# Side-chain swaps in a minibinder for phosphoserine phosphatase 1

The target was bacterial phosphoserine phosphatase 1.

Target sequence: MLRHGQTEWNVAGRFQGHQNSPLTEKGKEQALLQNKLLSGVEALPATAFVSPQPRTVHTAQLALGSQVEQKLDDRLKEINFGAWEGLTKQEVKNLVGDDYESGLWHFQSPQGETFEAISGRVQHFLEELTEPAVVVTHGITSIILRGLYMGLNTLELLQLPRKQGCIYHLSNGSEQVLE

Starting binder: SRERRRLRKKIEKYMDENRKEINNGDDLSRAVVRFFGQNGIKDPFFAYDVLEEEYEKIKAEKAKQ

Modelled complex:
């Protein structure tokens, strides 16, 4: 599982959700590092499922090349942050107040996705997998996918790292970080 | 380089031919996957930058209408 490389809004500290910003030069370098890490894998899956958002498609083109068939899958889109898309971390902290540190606010944005909505679409994706696959997705979708795969509860999965430029290898109900 | 100039022209023609279908970022993504599927992934660093440039031109032109 790959998260997209750094974007301009990542640098600006802005929540993207279903909106998009371009990869930075560092973001492109992170995707190329992911490509290098994948070249060390003996049995690369034949198929990759990629979020249709441009930042994930751009990352996938750089990280995977032509060796893996790439399929767009709407279930892998980032959480819809609704009214909070484009806001900074501080702006959302001001709106949420004391509950900001729990991380539960990610699922409480006006016109955004609830936990049940995003976890439902990610669970449906996981249930339809019949063989090993590459997945290219986003920060929140990543921790939900990894949390569901490992049987973590909501508070536990919110503690998972969201590092860019690495690969989360999921097998046998656990993960390893390739970096 | 000569190869990059040829690729740029190819992408420009492709994006212009698909202009009507490209209204948002998800449409760009579908166009990108189709382009690389049809043409292979040669010079992906340069190729994606050109596809993105053409998308921004299309987006700007449609915003004036």

All structures and binding changes here were computed, not measured.

1. L28F was predicted to strengthen binding. Binder position 28, on helix 2, rested against the target's loop residue P54 both before and after the swap, while the binder's V32 lost touch with target Q61. Aromatic rings often stack well against proline, which may explain the gain. This variant became the parent, the design on which further swaps were made.

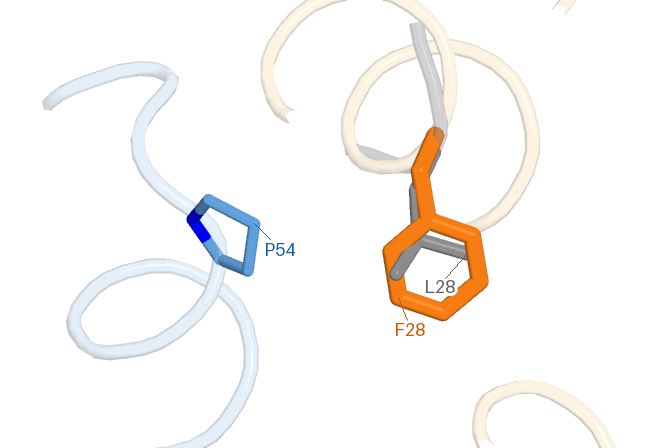
L28F beside target P54, with the old side chain gray, the new one orange and the target blue. The close-ups each come from a single predicted structure, whose polar contacts are dashed; the discussion ignores those that don't recur across predictions.

2. With S29Y, modelled association deteriorated sharply. The parent's serine, on helix 2, hydrogen-bonded to the backbone of target P52 and nestled against P52 and V57. The variant could not be placed reliably, perhaps because tyrosine was too large for that niche. The serine stayed.

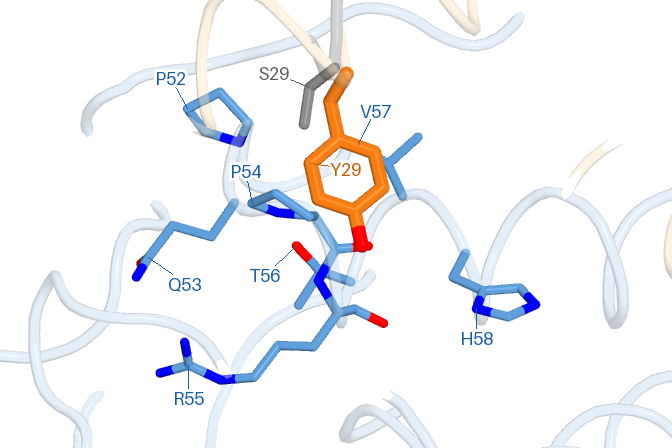
S29Y overlaid on the parent's pose, with target residues P52 through H58.

3. Introducing G25V greatly lowered predicted binding. The helix 2 glycine had only grazed target P52 and P54. Valine pressed against P54, and the binder gained contacts with target Q61, Q70 and L72, but its D26, F28 and S29 lost their packing against P52, P54 and V57, respectively. The branched side chain may have nudged the helix out of place, and it was dropped.

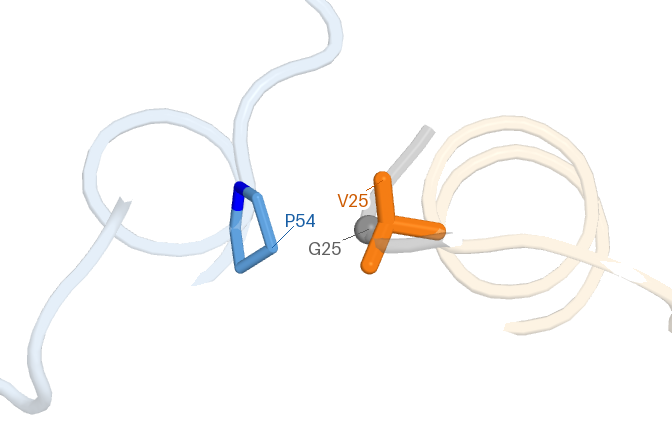
G25V next to target P54.

4. Y48Q, placed in the parent, appeared highly unfavorable to computed binding. The tyrosine on binder helix 3 had hydrogen-bonded to the backbone of target P54 and leaned on H58. Glutamine probably lacked the reach and flat surface to do both, though the variant gave no dependable complex to inspect. Tyrosine was retained.

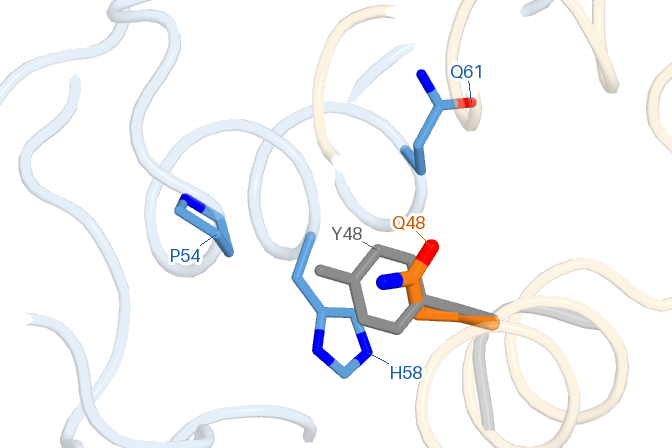
Y48Q superimposed on the parent's pose, with target P54, H58 and Q61.

5. V33F weakened predicted binding substantially and was discarded. On helix 2, valine had touched target L72, whereas phenylalanine also reached V57 and Q70. Elsewhere, binder I41 picked up target S66, and binder V32 lost target V57. The ring's wider reach may have come at the cost of its neighbor's fit.

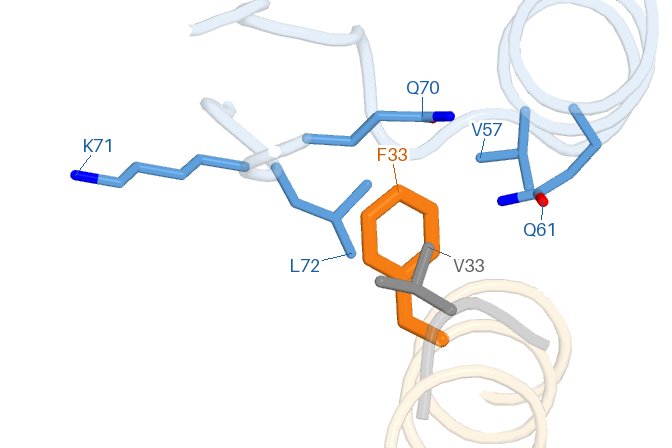
V33F among target V57, Q61, Q70, K71 and L72.

6. With E52Y, the modelled association worsened, so the parent stood. Glutamate and tyrosine at this helix 3 position both merely brushed target P22, and the contacts did not explain the decline.

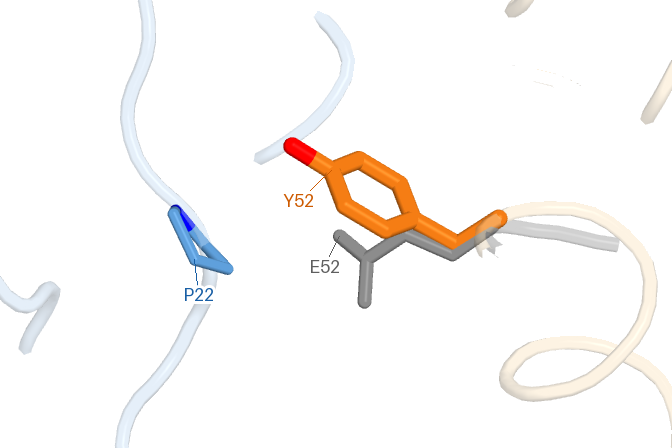
E52Y near target P22.

7. Introducing G25I cut predicted binding severely. Where the binder's glycine had skimmed target P52 and P54, isoleucine left the binding arrangement uncertain. Like valine, it branches right beside the backbone, a shape that this spot seemed to tolerate poorly. The swap was not kept.

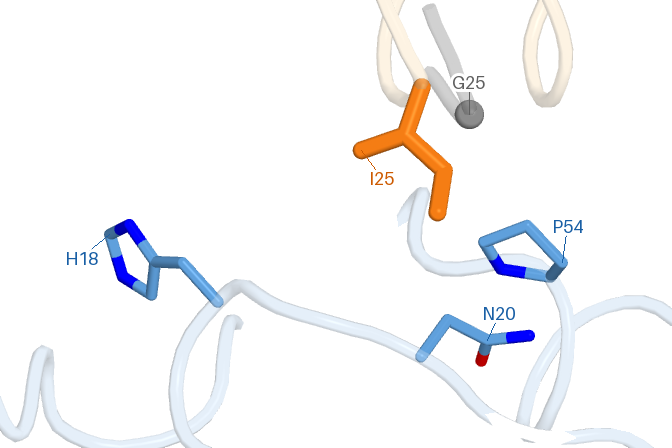
G25I with target H18, N20 and P54.

8. G25D appeared favorable to computed binding and gave the next parent. Aspartate turned glycine's glancing touch on target P54 into packing, and binder R30 gained a contact with target L72. Unlike valine, it cost no neighboring contacts, possibly because its short side chain branches farther from the backbone.

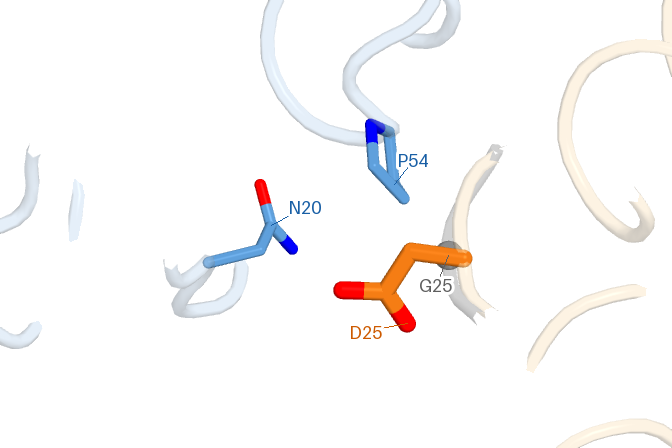
G25D alongside target N20 and P54.

9. The predicted effect of E52R was to weaken binding greatly. Arginine settled against target P22, which the binder's glutamate had hardly reached. Since tyrosine had also fared poorly here, the negative charge may have mattered in a way that direct contacts did not reveal. Glutamate remained.

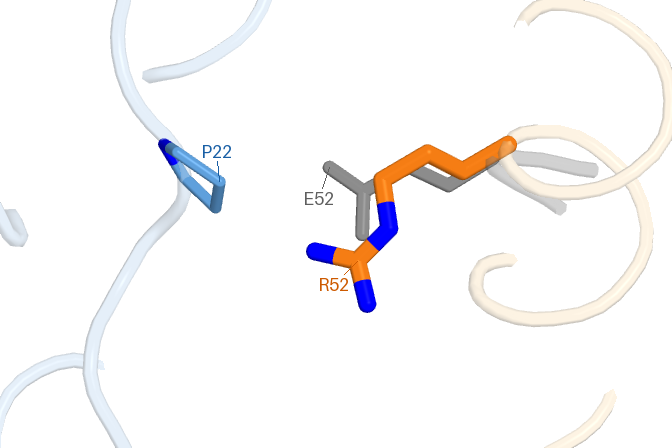
E52R beside target P22.

10. With F28M, modelled association held about level. The binder's phenylalanine had lain against target P54, while methionine found no consistent partner. The ring contact therefore looked dispensable, and stacking alone was probably not the reason phenylalanine had beaten leucine. The parent kept F28.

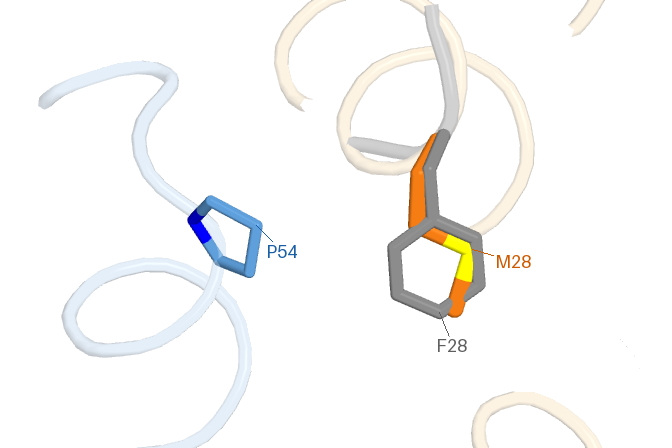
F28M next to target P54.

11. Introducing V32K lowered expected binding steeply, and the swap was rejected. The helix 2 valine had sat against V57 and Q61 on a target helix. No trustworthy placement emerged for the variant, plausibly because a long, charged side chain was hard to bury there.

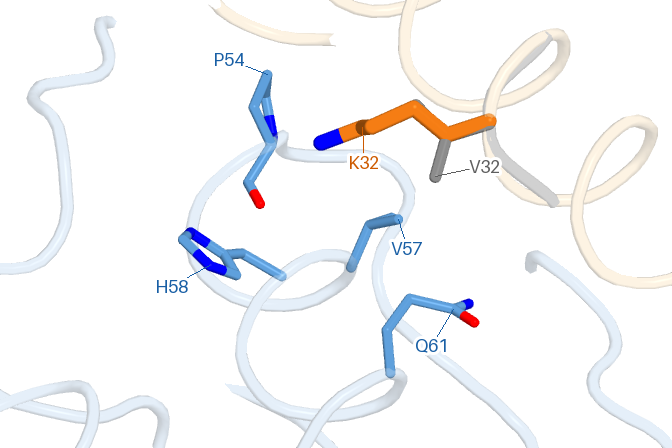
V32K overlaid on the parent's pose, with target P54, V57, H58 and Q61.

12. Y48S looked strongly unfavorable to predicted binding and was set aside. Serine still touched target H58, but the binder lost tyrosine's hydrogen bond to the P54 backbone and its contact with V57. Together with the glutamine result, this suggested that a polar group was not enough without the ring to position it.

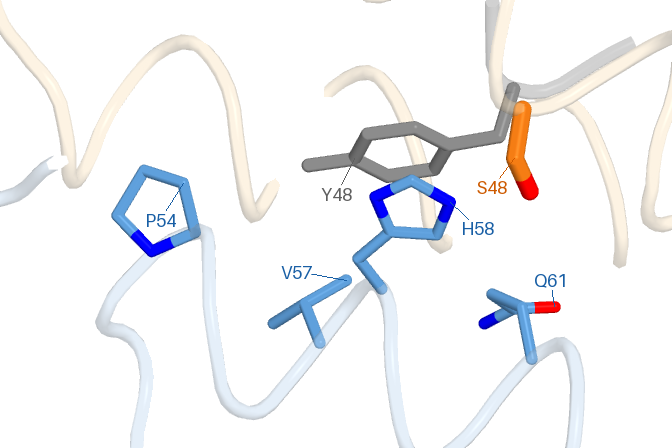
Y48S with target P54, V57, H58 and Q61.

13. S29E made computed binding much weaker, leaving the parent unchanged. It removed the binder hydroxyl that had bonded to the backbone of target P52, and the resulting complex was too uncertain to interpret. As with tyrosine, the likely problem was a larger side chain in a serine-sized space.

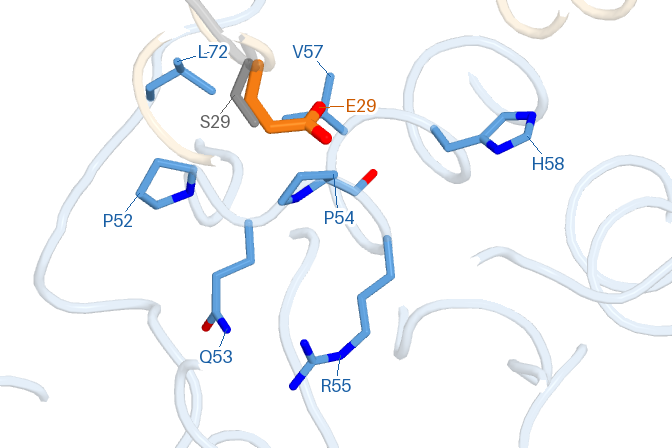
S29E superimposed on the parent's pose, with target residues including P52, P54, V57 and L72.

14. With D25H, predicted association deteriorated. Histidine preserved the binder's contact with target P54 and added a hydrogen bond to the backbone of target H18. That bond apparently did not make up for the added bulk or lost negative charge, and aspartate stayed.

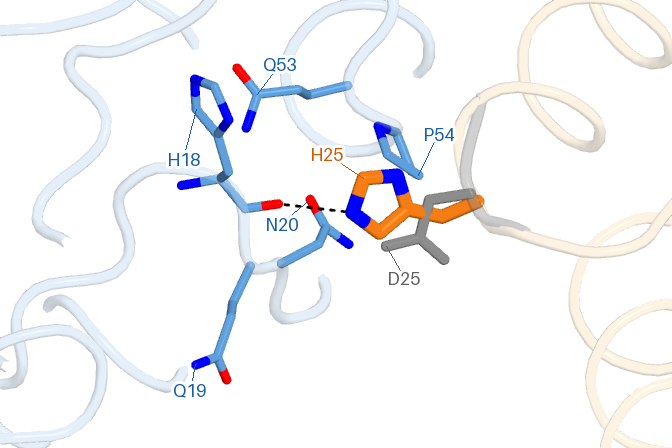
D25H among target H18, Q19, N20, Q53 and P54.

15. Introducing F45L raised predicted binding, and the swap was kept. From binder helix 3, leucine met the same target residues as phenylalanine had: K28, L32 and L62. The unchanged partners offered no clear explanation, although a smaller aliphatic side chain may have fitted this helical surface more comfortably.

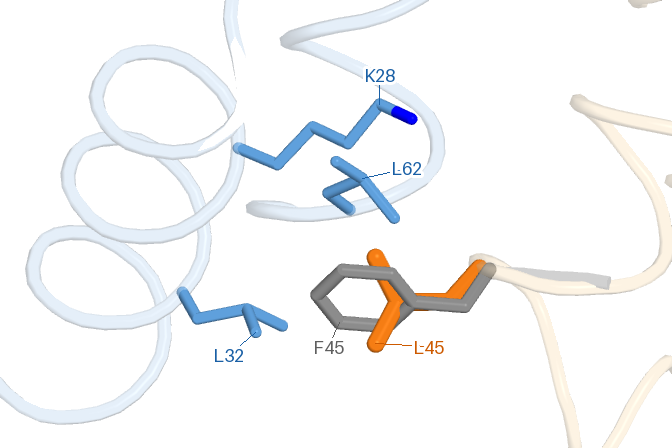
F45L against target K28, L32 and L62.

The best design overall carried G25D/L28F/F45L. Its interface was modelled with confidence, and it was predicted to bind far better than the starting binder.

Final binder: SRERRRLRKKIEKYMDENRKEINNDDDFSRAVVRFFGQNGIKDPLFAYDVLEEEYEKIKAEKAKQ

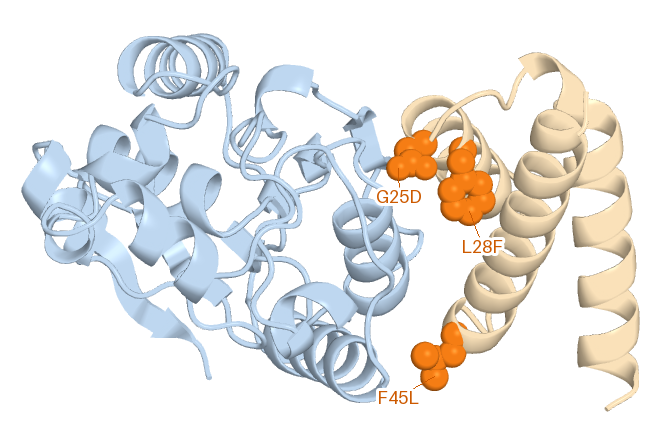
The whole final complex, with the target pale blue, the binder pale orange and side chains that differ from the start as orange spheres.

For this target, the predictions favored a binder that hydrogen-bonded to the backbone of the P52–P54 loop, using a small serine at binder position 29 and a tyrosine at 48. Around those anchors, they preferred modest hydrophobic side chains: valine at 32 against target V57 and Q61, valine at 33 against target L72, and leucine at 45 against target K28, L32 and L62. Near target P54, aspartate did best at binder position 25, while 28 accepted phenylalanine or methionine. Salt bridges from binder D26 to target K77 and from binder D49 to target K28 persisted, though neither was tested by a swap.

The predictions argued against valine or isoleucine at binder position 25, large side chains at 29, lysine at 32, phenylalanine at 33, smaller polar residues at 48, and trading the glutamate at 52 for tyrosine or arginine.